The target is a CoA-binding domain-containing protein from Mortierellaceae, possibly a single domain of it.

Target sequence: MASQQTLVQEWFTSPTQKFAVVGASSNRTKFGNKVLRWYIENGYTAVPVNPKEPTIESLSCVQNLSSLPGNASEYNVSIITPPSITKSVLEEAHKNGIRRVWLQPQVDSPEALAYAKEVGLEIIASGPCVLVDGIPNRKAKL

Starting nanobody, numbered sequentially along the chain: DVQLQASGGGSVQAGGSLRLSCVASQNIDNFFAMGWYRQVPGSQRERVALILFGKPNYAGSVEGRFTISRDNAKNSIYLQMNNLKPEDSAVYYCRAWDDGSYWGQGTQVTVSS

The predicted pose of the binder on its target:
Amino acid sequence: MASQQTLVQEWFTSPTQKFAVVGASSNRTKFGNKVLRWYIENGYTAVPVNPKEPTIESLSCVQNLSSLPGNASEYNVSIITPPSITKSVLEEAHKNGIRRVWLQPQVDSPEALAYAKEVGLEIIASGPCVLVDGIPNRKAKL
Amino acid sequence: DVQLQASGGGSVQAGGSLRLSCVASQNIDNFFAMGWYRQVPGSQRERVALILFGKPNYAGSVEGRFTISRDNAKNSIYLQMNNLKPEDSAVYYCRAWDDGSYWGQGTQVTVSS
């Protein structure tokens, strides 16, 4: 099993990797907004996922993972949800062929972690935070 | 705006202990994370310990020997470093996160064998 540090490095390996943020919010004090802004400010493509808001940080939102532009399976998905619904988000991610998910701090539950292991999702969870551990896009600095 | 003042470094023999302090210029409840990093000349800063949403975590090389703690009344975090080894020698920096992140100035820790 790969270490969490290895999984975080792999999360950012491709300079053209696409990201989605489930639980994105237009409220800049919320963690879902801070995570979205981190991706944008560090040179990555990120799509906010929020069923209630059409636009967040000048980016068009999608309502769910099946609505992601292009092929949803190409996205690495950061998740900021109450633990009680996190497994449902992982089920949706798996259904859409998403391979890598990152449960931001305070998001995981025993059920979600067990599900991810069962279906073979590559999961970062239980500590790492994109705001703390994220790696800026080296291509954006060229 | 945000200022972090690290202190408590010094020289100690292997097996000894040191306690680092980091005082913030504002209420540390405003940060969702605070922690300690260290740097040996010629290397990148590496994380040593972190309190993230109130939950501490540690680098594997220091787990069981170092303890991070917080005192909100003093706007401070601490790093208790026990059973120090020569490889713990480094400049130690505190760091805090809100919408961005802030570094304190370093404090030198030197562990002699």
């Amino acid at each position: 099993m790969a270490s969490q540090q290895t999984l975080v490095q792999e999360w950012f390996t491709s300079p053209t990797q696409k990201f989605a943020v489930v639980g994105a919010s237009s409220n800049r004090t919320k963690f879902g907004n801070k995570v979205l802004r981190w991706y944008i400010e560090n040179g990555y493509t990120a799509v906010p996922v929020n069923p209630k808001e059409p636009t967040i940080e000048s980016l068009s939102c999608v309502q769910n993972l099946s609505s992601l532009p292009g092929n949803a399976s190409e996205y690495n998905v950061s998740i900021i949800t109450p633990p009680s619904i996190t497994k449902s988000v992982l089920e949706e991610a798996h259904k859409n062929g998403i391979r890598r998910v990152w449960l931001q701090p305070q998001v995981d539950s025993p059920e979600a972690l067990a599900y991810a292991k069962e279906v073979g999702l590559e999961i970062i969870a239980s500590g790492p935070c994109v705001l703390v551990d994220g790696i800026p896009n080296r291509k954006a600095k060229l | 705006d945000v200022q972090l003042q690290a202190s408590g470094g010094g020289s100690v023999q292997a097996g000894g202990s040191l306690r680092l302090s980091c005082v913030a210029s504002q209420n540390i409840d405003n940060f969702f994370a605070m922690g300690w990093y260290r740097q040996v000349p010629g290397s990148q800063r590496e994380r040593v310990a972190l309190i993230l949403f109130g939950k501490p975590n540690y680098a594997g090389s220091v787990e069981g020997r170092f303890t991070i703690s917080r005192d909100n009344a003093k706007n401070s975090i601490y790093l208790q470093m026990n059973n120090l080894k020569p490889e713990d020698s480094a400049v130690y920096y505190c760091r805090a996160w809100d919408d961005g992140s802030y570094w304190g100035q370093g404090t030198q820790v030197t562990v002699s064998s």

All structures and binding outcomes described here are computed predictions rather than experimental measurements.

## Trial 1: F32G and D98F

F32G in CDR1 and D98F in CDR3 give a large predicted loss against the incumbent, the best design so far, which here is the starting nanobody. Binder F32 packs against target L131, whereas D98 has no stable contact. The variant cannot be placed confidently on the target. Glycine probably forfeits useful hydrophobic packing, although the new phenylalanine may also interfere.

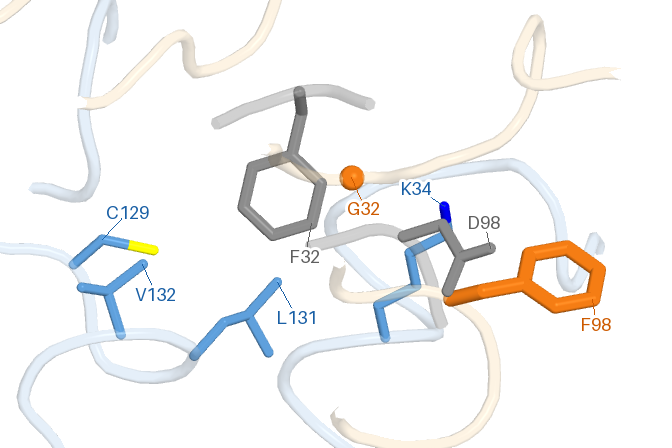
F32G and D98F near target K34, C129, L131 and V132, with old side chains in gray, new ones in orange and target residues in blue. Only one of the repeated predictions is pictured each time, with dashes for its possible hydrogen bonds; the text counts only contacts that most of the models share.

## Trial 2: L52G, F53L and D99E

Combining L52G and F53L in CDR2 with D99E in CDR3 makes a much poorer predicted binder. In the incumbent, L52 rests on target P105 and C129, F53 lies against target F31, P105 and Q106, and D99 forms salt bridges with target K34 and R37. No reliable pose emerges. The mutations shrink CDR2's nonpolar surface and lengthen the acidic side chain, and either effect could be responsible.

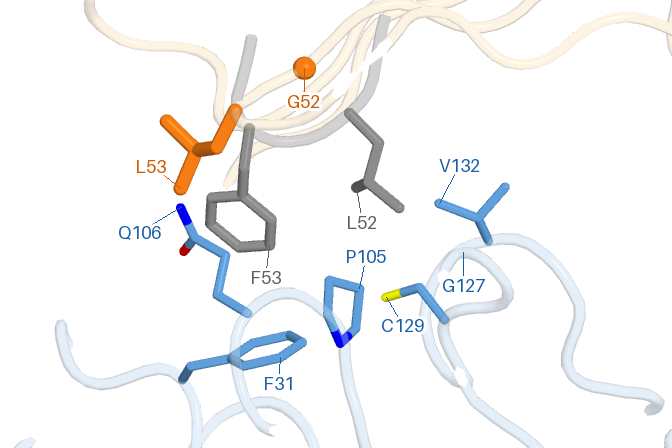
F53L and L52G laid onto the incumbent's pose, near target F31, P105, Q106 and C129.

## Trial 3: F53E and S101G

F53E in CDR2 with S101G in CDR3 produces a large predicted loss. Glutamate puts a charge where the binder's phenyl ring meets target F31, P105 and Q106. S101 has no persistent contact, but glycine could loosen its loop. The variant's placement is uncertain, and this trial cannot separate the two effects.

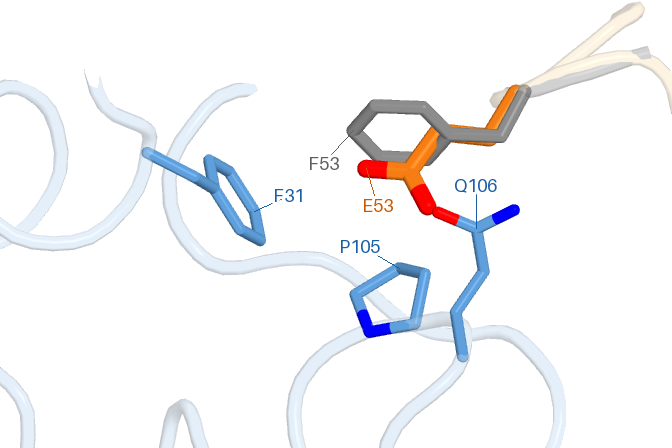
F53E laid onto the incumbent's pose, beside target F31, P105 and Q106.

## Trial 4: F32A, A33T and W97Y

With F32A and A33T in CDR1 and W97Y in CDR3, the predicted loss is large. These positions face the same target loop: F32 packs on L131, A33 grazes V132, and W97 covers V132 while hydrogen bonding to the L131 backbone. The variant has no dependable pose. Smaller side chains at 32 and 97 and a hydroxyl at 33 plausibly suit this hydrophobic patch less well.

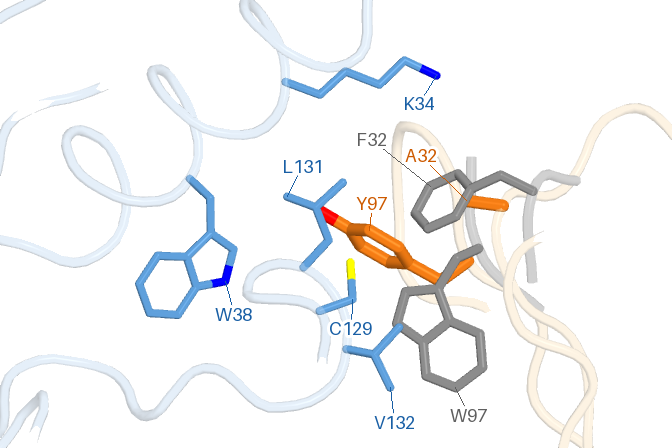
W97Y and F32A laid onto the incumbent's pose, near target K34, W38, L131 and V132.

## Trial 5: F53Y and W97L

F53Y and W97L together yield a far poorer predicted binder, with no clear binding position. Tyrosine adds a hydroxyl to the ring that contacts target F31, P105 and Q106. Leucine at 97 remains hydrophobic but offers less surface to target V132, and its side chain cannot hydrogen bond to the L131 backbone. Losing the indole is a reasonable suspect, though it is not tested alone.

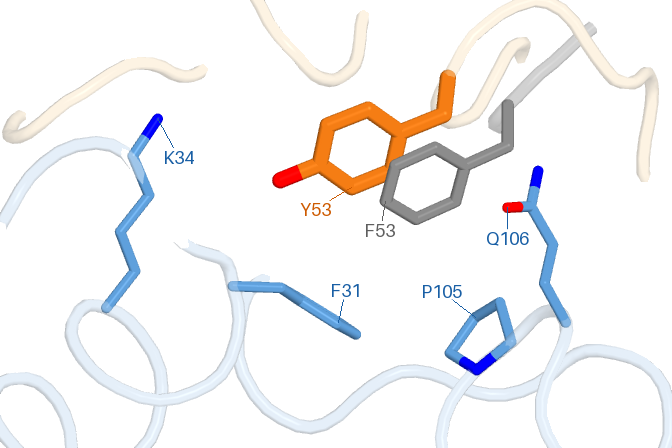
F53Y beside target F31, K34, P105 and Q106.

## Trial 6: L52I, K55R and P56E

The CDR2 mutations L52I, K55R and P56E result in a predicted loss. Of the original residues, only L52 makes steady contact, with target P105 and C129. The variant is not docked with confidence. Isoleucine branches closer to the backbone and removing proline frees the loop, so a change in CDR2 shape is one possible cause.

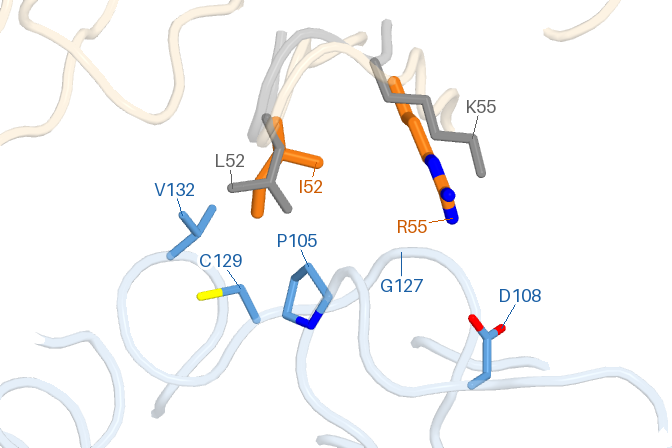
L52I and K55R near target P105, D108, G127 and C129.

## Trial 7: M34V and F53E

M34V in CDR1 paired with F53E gives a predicted gain, and both are carried into the new incumbent. Binder position 34 has no stable target contact before or after. E53 still packs on target F31 but gives up P105 and Q106, while binder F32 gains packing on target F31.

An aromatic residue at 53 is therefore dispensable in this setting. Position 34 usually points into a nanobody's core, so valine may reposition CDR1 from within, but neither mutation can be credited individually.

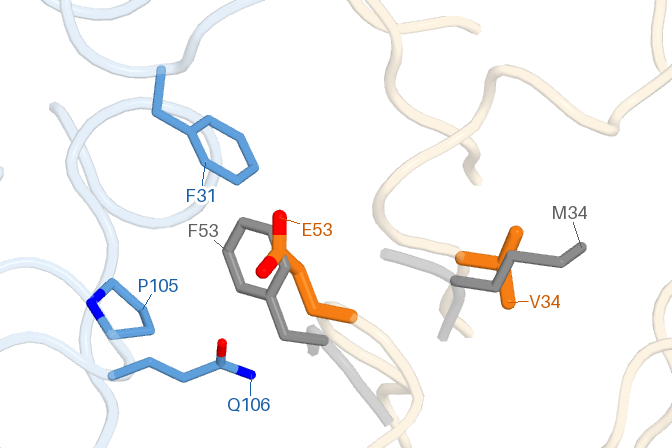
F53E and M34V, with target F31, P105 and Q106.

## Trial 8: S101G

S101G alone causes a large predicted loss. The binder's serine makes no lasting contact with the target, yet the glycine variant lacks a trustworthy pose. Contacts do not explain this, and added flexibility in CDR3 is only a possibility. The result does suggest that S101G could account for the loss in trial 3.

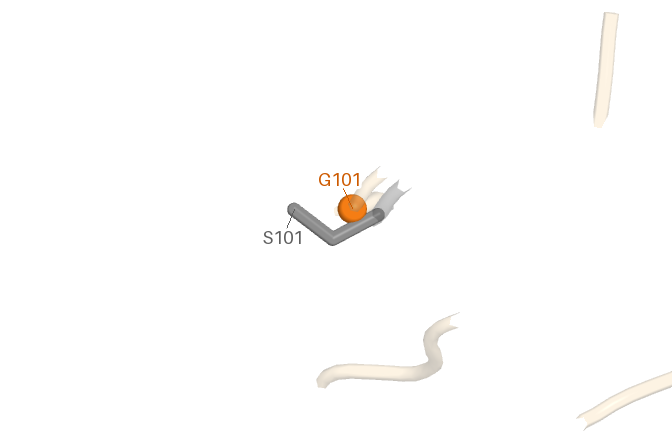
S101G laid onto the incumbent's pose, with no target residue close enough to be drawn.

## Trial 9: F32M, E53Y and W97I

The variant carrying F32M, E53Y and W97I is a much poorer predicted binder. In the incumbent, F32 packs on target F31 and L131, E53 touches target F31, and W97 engages target V132 and the L131 backbone. The new pose is unresolved. Methionine and isoleucine preserve hydrophobicity, which hints that ring shape or the indole's hydrogen bond also matters, although E53Y may contribute.

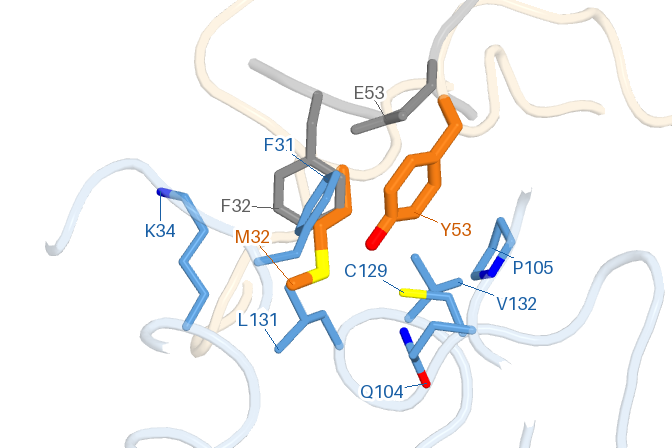
E53Y and F32M laid onto the incumbent's pose, near target F31, K34, P105 and L131.

## Trial 10: L50S, W97Y and D99Y

L50S in CDR2, together with W97Y and D99Y, brings a large predicted loss and leaves the pose uncertain. Binder L50 and W97 both pack on target V132, and their replacements are smaller and more polar. Tyrosine at 99 also removes the charge that pairs with target K34 and R37. Hydrophobic and ionic interactions are probably weakened together.

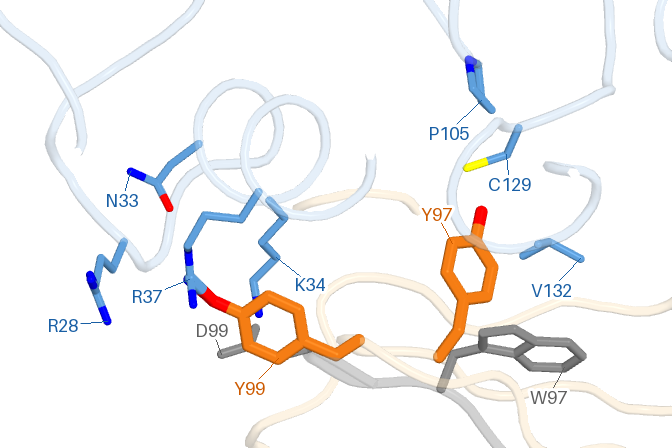
W97Y and D99Y with target K34, R37, C129 and V132.

## Trial 11: F31I, A33V and S101G

Binder mutations F31I and A33V in CDR1, combined with S101G, deliver a large predicted gain, and all three enter the incumbent. Positions 31 and 101 make no steady contact in either form. Where A33 only brushed target V132, V33 packs on both L131 and V132.

The interface also rearranges. Binder F32 adds packing on target K34, and framework Y37 packs against target D133 and hydrogen bonds to it. Binder R47 loses its salt bridge to D133, L52 leaves target P105, and E53 leaves target F31.

Valine filling space against the hydrophobic loop is the most direct explanation, but it is not isolated. S101G, harmful alone in trial 8, is evidently tolerated in this combination.

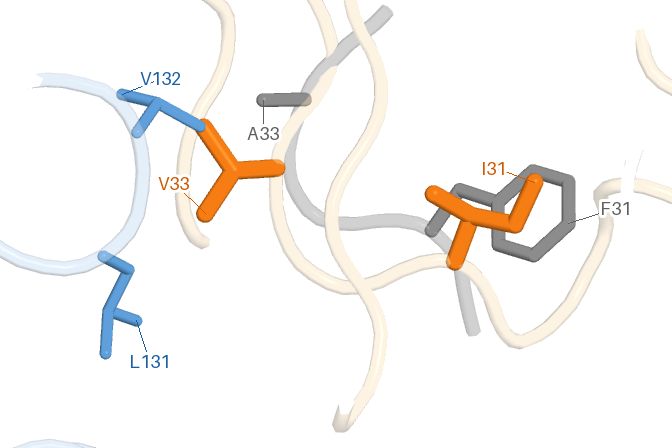
A33V and F31I, with target L131 and V132.

## Trial 12: G100N

G100N in CDR3 makes a better predicted binder, which becomes the incumbent. Neither glycine nor asparagine contacts the target consistently at this position, so direct contacts do not account for the gain. Replacing one of two adjacent glycines may help the loop hold its shape.

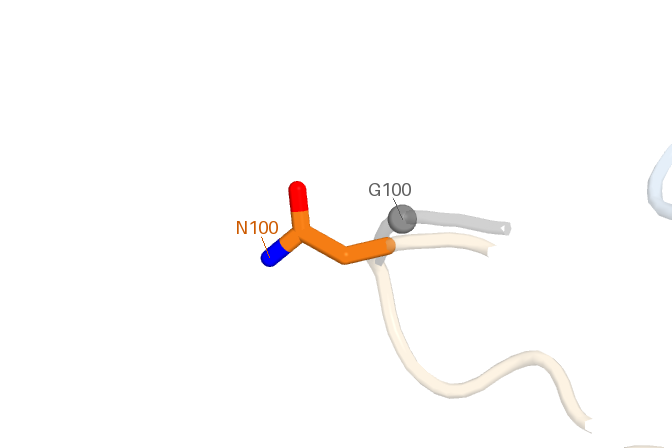
G100N, with no target residue near enough to be drawn.

## Trial 13: D99Y

On its own, D99Y leads to a large predicted loss, and no convincing pose remains. Binder D99 forms salt bridges with K34 and R37 on a target helix, which a neutral, bulky tyrosine cannot reproduce. This isolates one of the mutations from trial 10 and suggests that the basic patch needs a compact acidic partner.

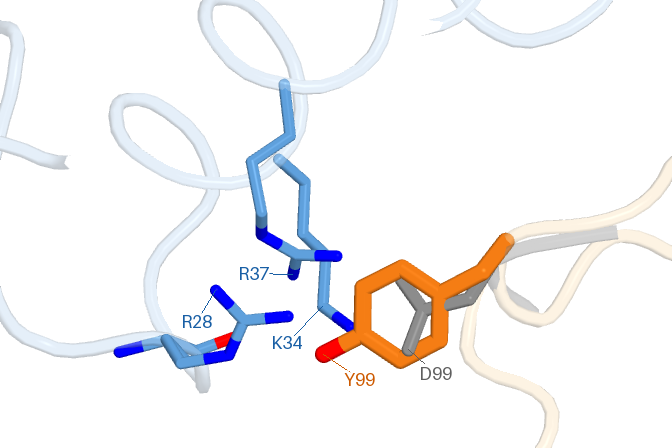
D99Y laid onto the incumbent's pose, facing target R28, K34 and R37.

## Trial 14: K55N

K55N in CDR2 leaves predicted binding essentially unchanged, and the incumbent keeps its lysine. K55 now packs on target Q106, and asparagine retains that packing while adding a hydrogen bond. Binder E53 also gains a hydrogen bond to Q106, but the backbone of binder L52 loses its own. These polar interactions appear to trade off with little net effect.

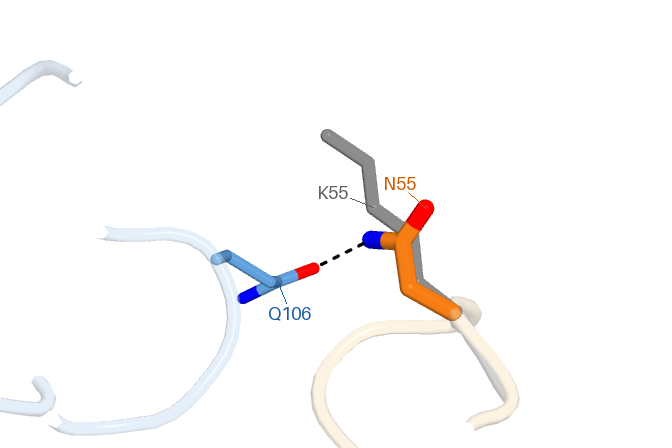
K55N beside target Q106.

## Trial 15: L50M

L50M gives a predicted loss. Leucine packs on target V132, whereas the longer, unbranched methionine packs on target C129 instead. Binder R47 also loses contact with target P128, and binder N57 loses both its packing on target G127 and its hydrogen bond to that residue's backbone. Leucine's shape seems to help seat this face of the nanobody along the target loop.

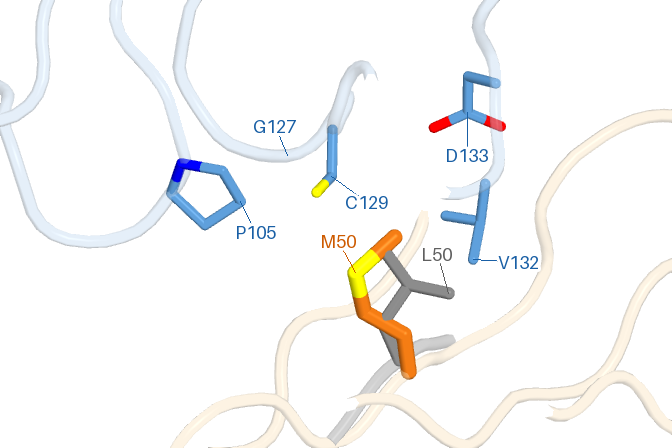
L50M with target P105, G127, C129, V132 and D133.

## Trial 16: R95Y

R95Y, at the base of CDR3, makes a far poorer predicted binder. The incumbent's arginine packs on target V132 and hydrogen bonds to its backbone, while the tyrosine variant has no reliable placement. A long, flexible chain ending in hydrogen bond donors can serve both roles, and a rigid ring probably cannot match that geometry.

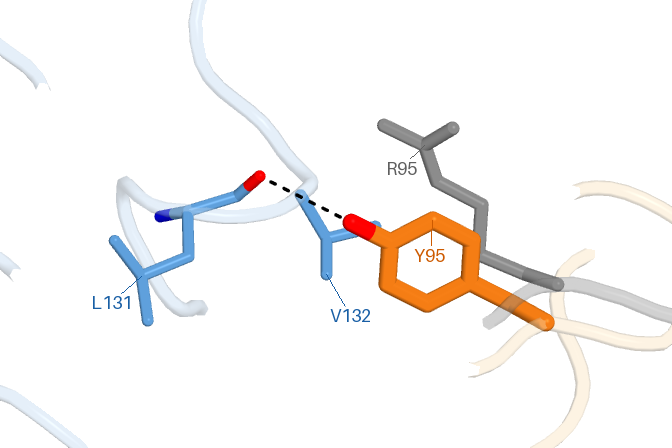
R95Y next to target L131 and V132.

## Trial 17: V33I and D99E

V33I and D99E each add one carbon, and together they produce a large predicted loss. I33 packs on target L131 and V132, where the incumbent's V33 contacts only V132, and E99 preserves the salt bridges to target K34 and R37. Elsewhere, binder R47 loses target P128, L50 loses target V132, and N57 loses its hydrogen bond to the target G127 backbone. One or both larger side chains may displace the nanobody, keeping local contacts at the expense of others.

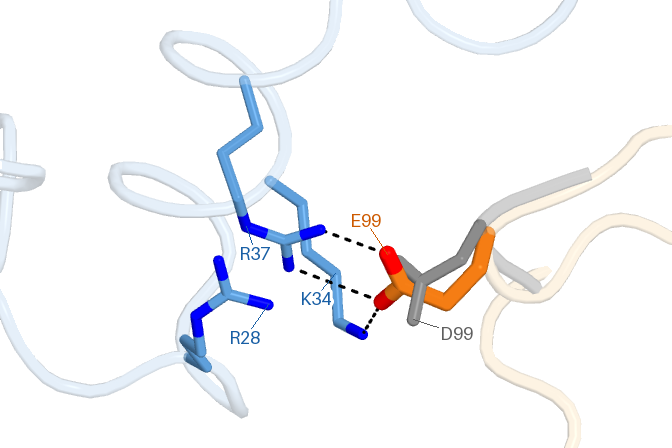
D99E facing target R28, K34 and R37.

## Trial 18: F32W, L50W and L52T

F32W, L50W and L52T incur a large predicted loss, with the variant's position left in doubt. In the incumbent, F32 packs on target F31, K34 and L131, and L50 on target V132. L52 packs on target F31 and makes a backbone hydrogen bond to target Q106. The tryptophans may crowd these sites, while threonine offers less nonpolar surface, but their effects cannot be separated.

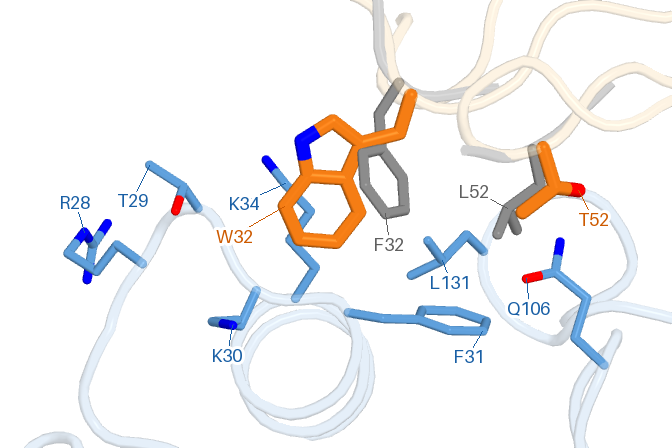
F32W and L52T laid onto the incumbent's pose, near target F31, K34, Q106 and L131.

## The best design and the target's preferences

The best design is the incumbent from trial 12, carrying F31I, A33V, M34V, F53E, G100N and S101G. It is a far better predicted binder than the starting nanobody, and its interface is modelled with confidence.

Final sequence: DVQLQASGGGSVQAGGSLRLSCVASQNIDNIFVVGWYRQVPGSQRERVALILEGKPNYAGSVEGRFTISRDNAKNSIYLQMNNLKPEDSAVYYCRAWDDNGYWGQGTQVTVSS

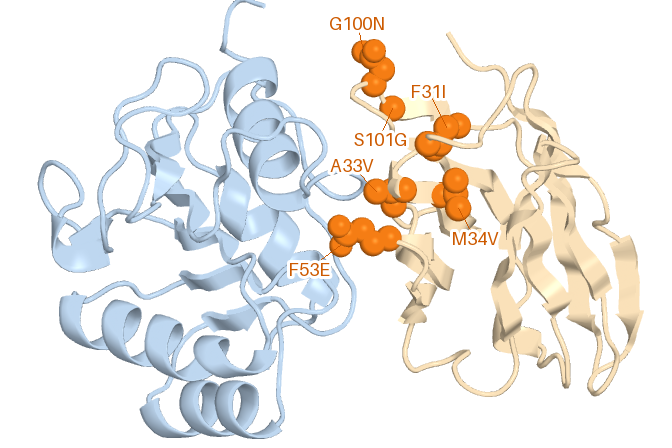
The whole final complex, with the target in pale blue, the binder in pale orange and side chains that differ from the start as orange spheres.

The predictions favor closely fitted nonpolar packing around target L131 and V132, supported by hydrogen bonds to their backbone. Binder V33 and L50 supply aliphatic surface against V132, and R95 both packs on it and binds its backbone. W97 hydrogen bonds to the L131 backbone and spans target K34, W38, L131 and V132, while F32 covers target F31, K34 and L131. Every variant that replaces F32 or W97 fares worse, although always with other mutations present.

Beside this patch, the predictions favor acidic residues: binder D99 pairs with target K34 and R37, and D98 with target K34. Around the edge, binder Y37 hydrogen bonds to target D133, Q44 to target Q5 and Q9, and N57 to the target G127 backbone. Binder R47 rests on target G127 and P128, and L52 meets target F31 and Q106. Position 55, also against Q106, accepts lysine or asparagine.

The clearest substitutions to avoid are tyrosine at 95 or 99 and methionine at 50, followed by lengthening 33 and 99 together. Positions without direct contact also count: the predictions favor asparagine over glycine at 100, and glycine at 101 only alongside I31 and V33.